The target is a Gfo/Idh/MocA family protein from Faecalitalea cylindroides.

Target sequence: MKIGTIGTGVIVDRMIQAVNMTDHMSIEAVYSRSEQKACEYAQKHGVKKYYWNLDEMLNDPDIDTIYVASPNSLHYSQSKKA

Starting binder sequence: EELSLEEQFELALELALKFLRLLGGSEDSSFVFVFYFRSKDDSDPSWSEFVLNFPPSFASLSFPELRRRYEEFLRQ

Here is the predicted structure of the unmutated complex.
Amino acid sequence: MKIGTIGTGVIVDRMIQAVNMTDHMSIEAVYSRSEQKACEYAQKHGVKKYYWNLDEMLNDPDIDTIYVASPNSLHYSQSKKA
Amino acid sequence: EELSLEEQFELALELALKFLRLLGGSEDSSFVFVFYFRSKDDSDPSWSEFVLNFPPSFASLSFPELRRRYEEFLRQ
């Protein structure tokens, strides 16, 4: 399971830690609306790729799973591009 | 890479359980996980939405019991 994450913060920190404890899973990319934040977050956690254009991450063939780290109602808009 | 939706769902449950345990038993709040799984069909790439709602009591369940509960939910 190759995961791209939407969001950067404590919630995603915990998800990356959980992924590292789980076989057959890897964090392949992180997404943030801020290019700088996405880049810094990817560097910090050793994540291969970062995106600030959601469509590009959704089209990455190496990613089969998306985790949305924003638990409020706003995360549905970001995930669905609604 | 050739995971079925059922296999992706099972792995997502395992991940969510480990994540909840890492939070140190934050018992006072439900946690909502939103996952999107890519379709295996190369001719029509799409994403299936999976929303997992974890009441605090679920953090103590074994993985087989948690899987069983969510499998029933999916069949509805």
């Amino acid at each position: 399971m190759k995961i791209g994450t939407i969001g950067t913060g404590v919630i995603v920190d915990r998800m990356i830690q959980a992924v590292n404890m789980t076989d057959h899973m890897s964090i392949e990319a992180v997404y943030s609306r801020s290019e700088q934040k996405a880049c810094e977050y990817a560097q910090k956690h050793g994540v291969k790729k970062y995106y600030w254009n959601l469509d590009e991450m959704l089209n990455d063939p190496d990613i089969d799973t998306i985790y949305v780290a924003s638990p409020n109602s706003l995360h549905y808009s970001q995930s669905k591009k609604a | 890479e050739e995971l079925s939706l059922e296999e992706q769902f099972e792995l997502a449950l395992e991940l969510a359980l480990k994540f909840l345990r890492l939070l140190g038993g934050s018992e006072d709040s439900s946690f909502v996980f939103v996952f999107y799984f890519r379709s295996k069909d190369d001719s029509d790439p799409s994403w299936s939405e999976f929303v997992l709602n974890f009441p605090p009591s679920f953090a103590s369940l074994s993985f087989p019991e948690l899987r069983r509960r969510y499998e029933e939910f999916l069949r509805q």

Nothing here was tested at the bench: the structures and all effects on binding are a model's predictions.

The first design mutated the binder with Glu1Ala and Trp47Tyr, and came out about level with the start in the prediction. Position 1 made no lasting contact either way. Trp47, in a loop, had covered the target's Leu58 and Ile63 through Ile66. The smaller tyrosine touched only Leu58 and Ile66 but hydrogen-bonded to the Leu58 backbone, perhaps offsetting the loss. The start remained the best design so far.

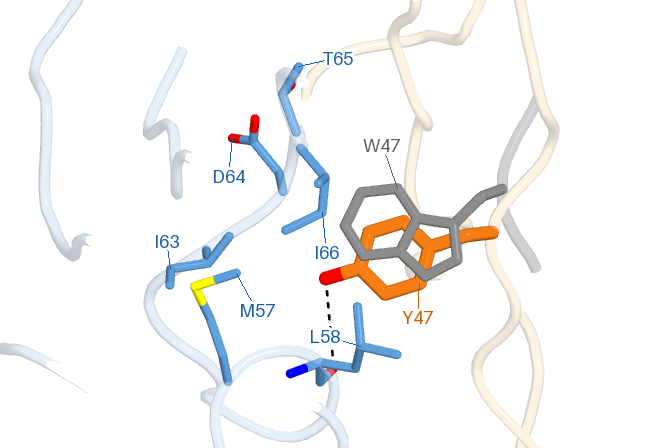
Trp47Tyr near the target's Leu58, Ile63 and Ile66, with the old side chain gray, the new one orange and target residues blue. Each close-up shows one of several predicted models, with close polar atoms joined by dashes; the discussion ignores those that don't recur across predictions.

Glu1Arg, Leu3Ile, Tyr36His and Arg38Phe together came out far behind the start, and the binder could not be placed reliably. Tyr36, in the binder's first strand, had lain against the target's Ile66 and Val68. In the following loop, Arg38 had hydrogen-bonded to the backbone of the target's Leu58, Asp60 and Ile63. A phenylalanine side chain cannot donate such bonds, which may explain part of the drop.

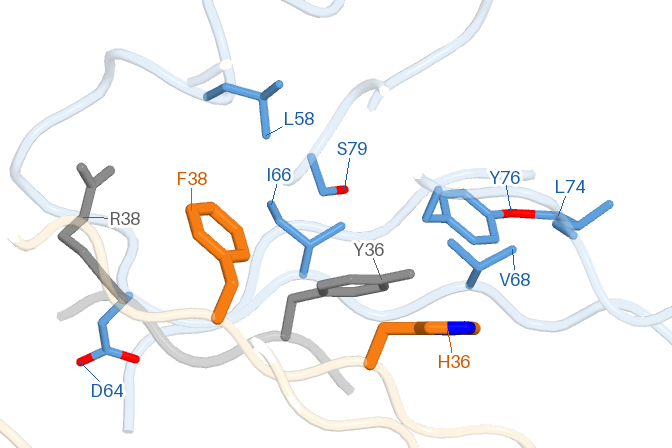
Tyr36His and Arg38Phe beside the target's Leu58, Asp64, Ile66 and Val68.

With Phe19Glu, Leu22Phe and Arg38Val, the design fell far behind in the prediction, and its binding position was uncertain. Phe19, on the binder's first helix, had rested against the target's Ile11, Arg14 and Met15, with Leu22 nearby on Gln17, Ala18 and Met21. Putting a charge on this largely nonpolar surface and removing the Arg38 side-chain bonds were both plausible costs.

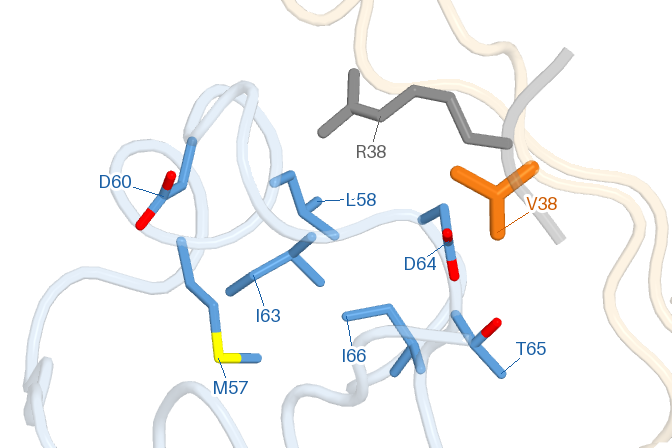
Arg38Val, laid onto the earlier design's pose, near the target's Leu58, Asp60 and Ile63.

Leu3Phe, Leu11Ile, Phe37Leu and Arg38Gln came out behind the start, with no dependable model of the complex. Leu3 and Leu11 had touched the target's Met1, and Phe37 its Thr65. Glutamine can donate hydrogen bonds, but it is shorter than arginine and uncharged, so it may have been a poor substitute at position 38.

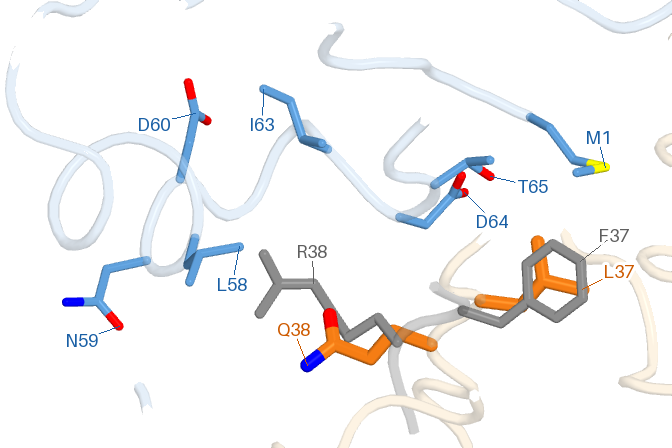
Arg38Gln and Phe37Leu near the target's Asp60, Ile63, Asp64 and Thr65.

The combination of Gln8Leu, Leu11Arg, Leu23Val and Ser30Val came out ahead in the prediction and became the best design so far. On the first helix, position 8 exchanged a hydrogen bond to the target's Asp64 backbone for contact with Met1. Arg11 kept the leucine's contacts with the target's Met1 and Met25 and also reached His24; arginine's long carbon chain can cover nonpolar surface while its charged tip stays exposed. Val23 still touched the target's Arg14, and Val30 made no stable contact. No single mutation could be credited.

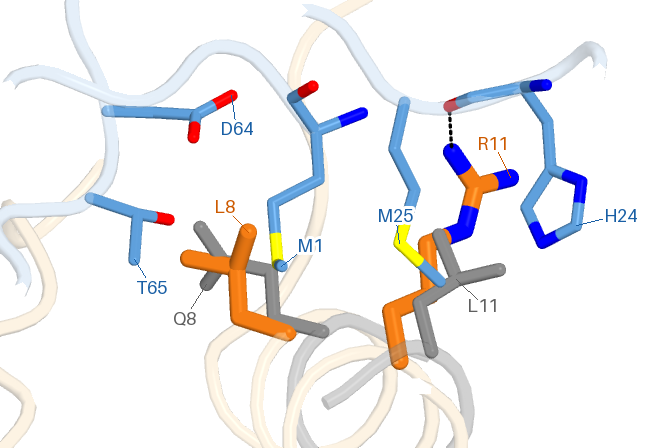
Leu11Arg and Gln8Leu beside the target's Met1, His24, Met25 and Asp64.

Arg11His, Leu22Phe, Phe35Val and Glu49Gln put the next design far behind the best so far, leaving its placement unresolved. Histidine lacks the reach of Arg11, and valine offers less surface than Phe35, which had leaned on the target's Tyr67. Phenylalanine at 22 may also have been too bulky beside the target's Ala18, though it was never tried alone.

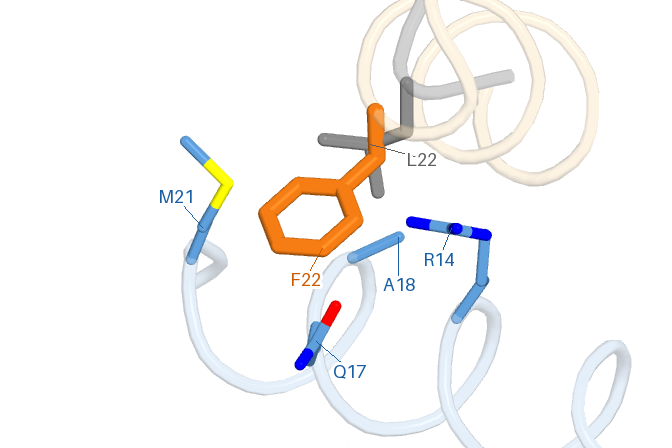
Leu22Phe near the target's Arg14, Gln17, Ala18 and Met21.

A design carrying Ser29Glu, Pro45Asn, Glu49Arg and Asn53Pro came out ahead, and all four mutations were kept. None of the new residues held a contact with the target, and Glu49 had only grazed its Ser79 and Lys80. Elsewhere, the binder's Trp47 gained a hydrogen bond to the target's Leu58 backbone, while Arg38 lost its packing against Asp64. These shifts did not clearly explain the gain.

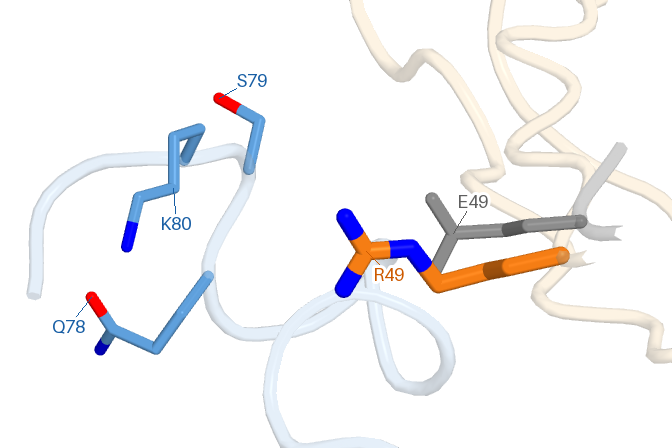
Glu49Arg with the target's Gln78, Ser79 and Lys80.

Glu1Val, Phe19Tyr and Phe35Tyr came out behind the best design so far. Val1 picked up contact with the target's Asp64, and both tyrosines kept the partners of the phenylalanines they replaced, so the contacts gave no clear reason. One possibility is that the added hydroxyls were partly buried without a hydrogen-bond partner.

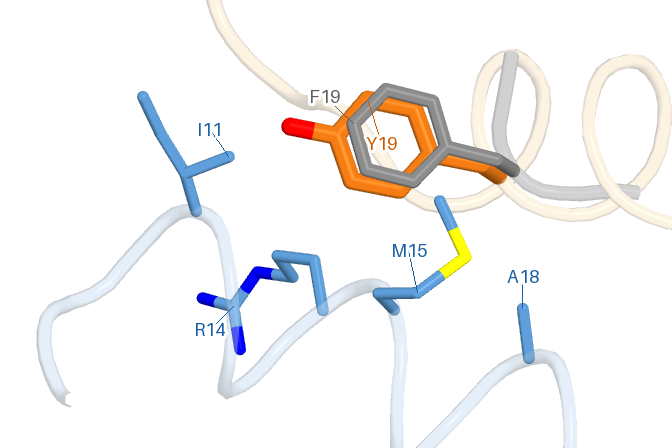
Phe19Tyr beside the target's Ile11, Arg14, Met15 and Ala18.

The prediction placed Lys18His, Phe37Gln, Arg38Ile and Trp47Met far behind. His18 touched the target's Ala18 and Met21 instead of Thr22, and Gln37 lost Thr65. Ile38 kept the main-chain bond to the target's Asp64 and made nonpolar contacts, but arginine's bonds to Leu58, Asp60 and Ile63 were gone. Met47 touched only Leu58. New hydrogen bonds from the binder's Lys40 to the target's Asp60 and Ile63 backbone apparently did not compensate.

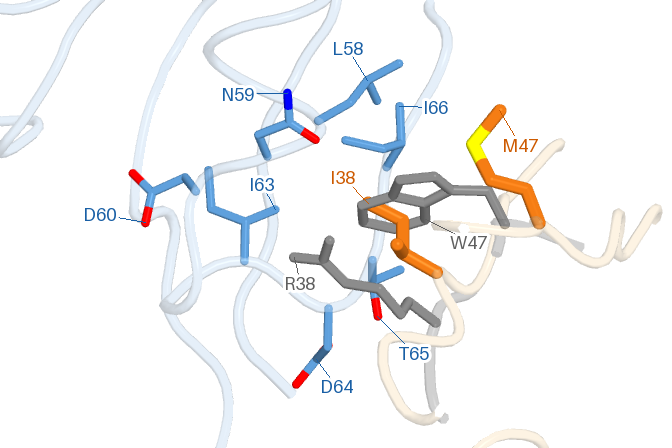
Arg38Ile and Trp47Met near the target's Leu58, Asp60, Ile63, Asp64 and Ile66.

Leu15Ile, Phe19Leu, Glu29Leu and Val34Ala together came out behind in the prediction. Ile15 kept the leucine's contacts with the target's Met15, Ala18, Val19 and Met25, but Leu19 no longer reached Ile11. Ala34 preserved the backbone bond to the target's Val68 while losing side-chain contact with it, and the binder's Phe33 lost the target's Met15. Smaller side chains probably left this hydrophobic region less well filled.

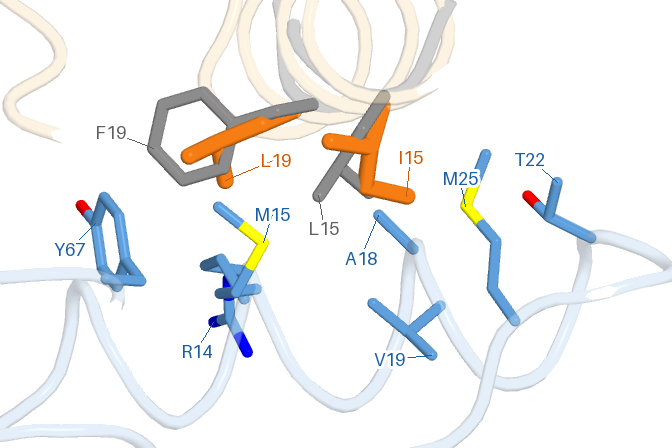
Leu15Ile and Phe19Leu beside the target's Met15, Ala18, Val19 and Met25.

After Phe19Glu, Phe31Thr and Phe37Asp, the design came out far behind, and the model could not settle on a binding position. Phe31 had only brushed the target's Ser73, but Phe19 and Phe37 had both been seated against the target. Carboxylates are costly to remove from water and probably suited neither site, even with the target's Arg14 near position 19.

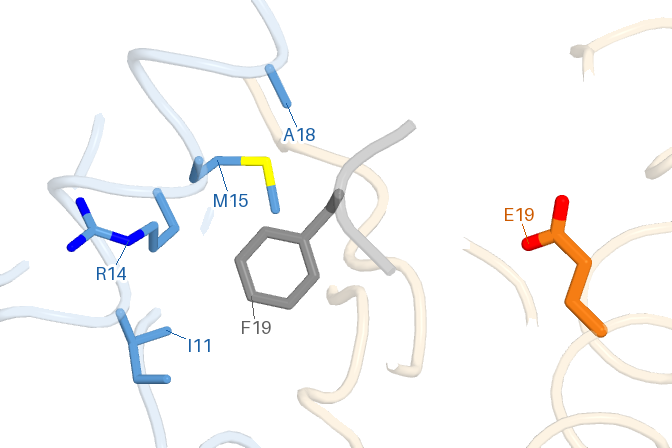
Phe19Glu, laid onto the earlier design's pose, near the target's Ile11, Arg14 and Met15.

Gly25Pro with Phe37Leu came out ahead in the prediction, making a new best design so far. Leu37 retained contact with the target's Thr65, so an aromatic ring was not required there, and this mutation alone was unlikely to explain its earlier design's setback. Pro25 stayed off the target but may have stiffened its loop. The contacts did not account for the gain, since the only change was that the binder's Leu8 lost the target's Met1.

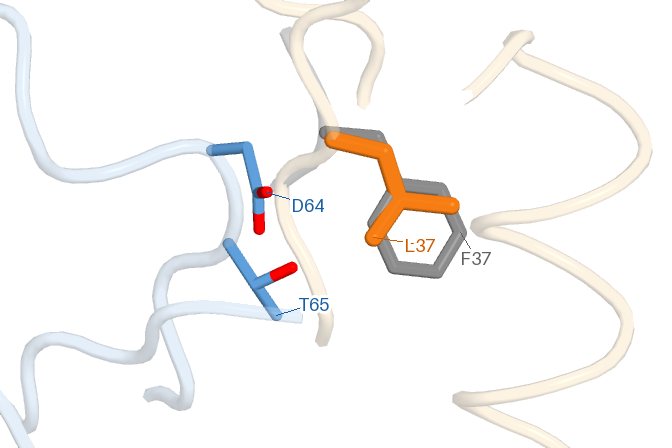
Phe37Leu beside the target's Asp64 and Thr65.

Leu8Gln and Phe63Leu left the design behind the best so far. Leu8 had been resting against the target's Asp64. Glutamine restored the original bond to that residue's backbone, while the binder's Arg11 lost one it had formed to the target's His24 backbone. Position 63, in the binder's third helix, did not engage the target, but shrinking it could have loosened the fold, so the cause stayed open.

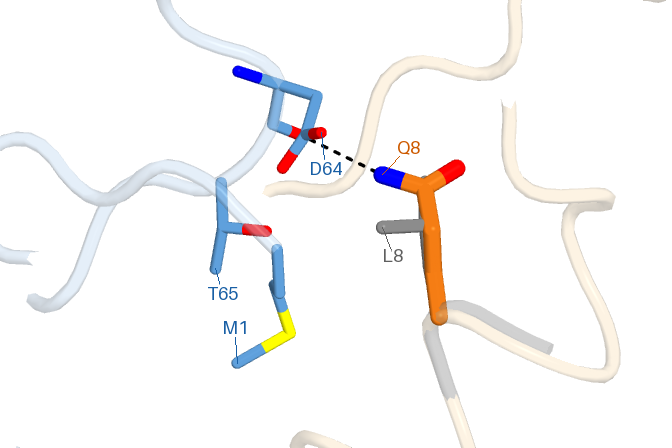
Leu8Gln near the target's Met1, Asp64 and Thr65.

Ser43Pro, Phe54Met and Glu71Ala came out ahead and were carried forward. They lay in a loop, the second strand and the third helix of the binder, and none had a lasting target contact before or after. Any benefit was presumably indirect, perhaps through the binder's own structure.

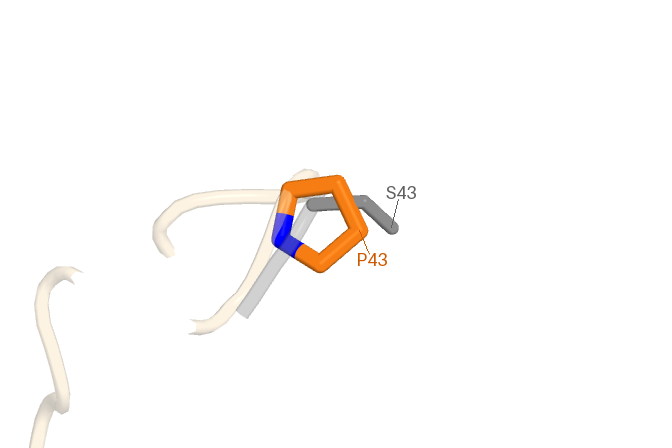
Ser43Pro, with no target residue close enough to be drawn.

With Leu3Asn, Phe19Leu, Phe35Glu and Lys40Phe, the prediction put the design far behind and gave no trustworthy arrangement of the chains. Glu35 placed a charge where a ring had met the target's Tyr67, and Leu19 offered less surface to the target's helix. Lys40 had bonded to the backbone of the target's Pro61, which a phenylalanine side chain cannot do. Any of these could have contributed.

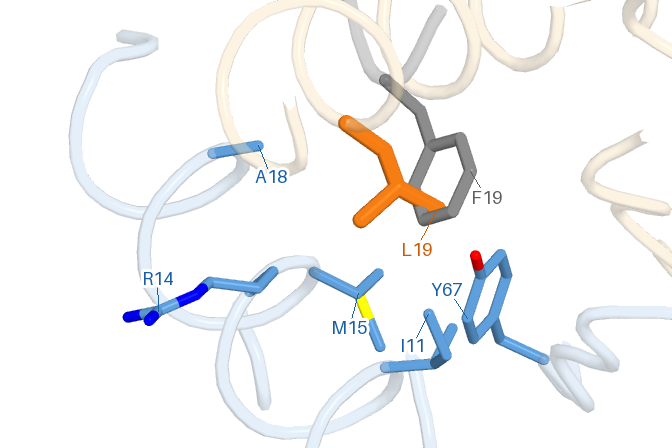
Phe19Leu near the target's Ile11, Arg14, Met15 and Tyr67.

Leu22Asn, Glu27Pro, Glu29Ala and Lys40Pro came out behind in the prediction. Leu22 had covered the target's Arg14, Gln17 and Ala18, whereas the polar asparagine touched only Met21. Pro40 lost the bond to the target's Pro61, and neither Pro27 nor Ala29 held a contact. The binder's Phe19 and Val23 picked up the target's Ala18 and Gln17, respectively, apparently without making up the difference.

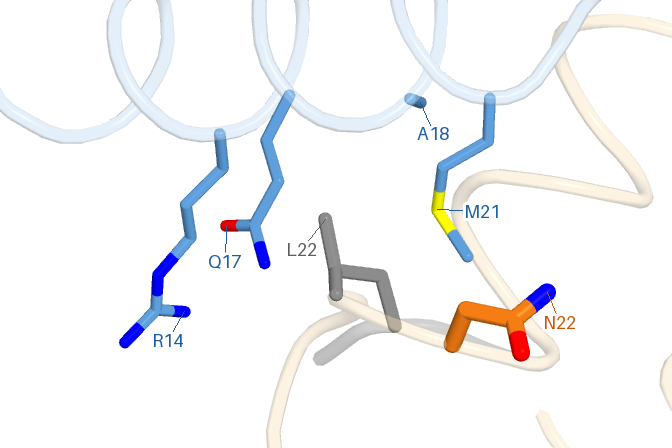
Leu22Asn beside the target's Arg14, Gln17, Ala18 and Met21.

The best design overall was the one completed by Ser43Pro, Phe54Met and Glu71Ala. It came out far ahead of the start in the prediction, with a confidently modelled interface.

Final binder sequence: EELSLEELFERALELALKFLRLVGPSEDEVFVFVFYLRSKDDPDNSWSRFVLPMPPSFASLSFPELRRRYAEFLRQ

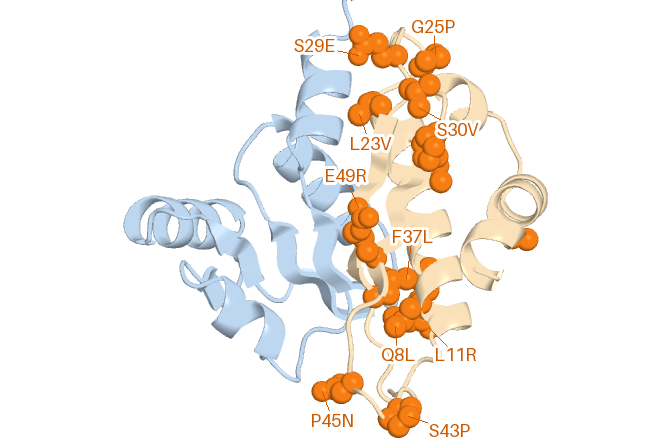
The whole final complex, with the target pale blue, the binder pale orange and the side chains that differ from the start as orange spheres.

Because mutations came in groups, the preferences at single positions remain inferences. The predictions favored a binder strand that paired its backbone, at Val34, Tyr36 and the following Arg38, with the target's Val68, Ile66 and Asp64. Its side chains were largely hydrophobic, with Phe35 against the target's Tyr67 and leucine or phenylalanine at 37 against Thr65. Alongside it, the binder's Leu15, Phe19, Leu22 and Phe33 covered the target's helix around Met15 and Ala18, while Arg11 and Glu14 hydrogen-bonded to the target's His24.

Around the target's Leu58 to Ile63, the predictions favored side chains that donate hydrogen bonds to backbone, namely Arg38 and Lys40, with a large aromatic at 47. Every design that replaced Arg38 or Phe19 came out behind, as did every one that replaced Leu22, Phe35 or Lys40. The changes to avoid, on these predictions, were losing those donors, shrinking the hydrophobic side chains at 19, 34 and 35, and placing acidic residues at 19, 35 or 37.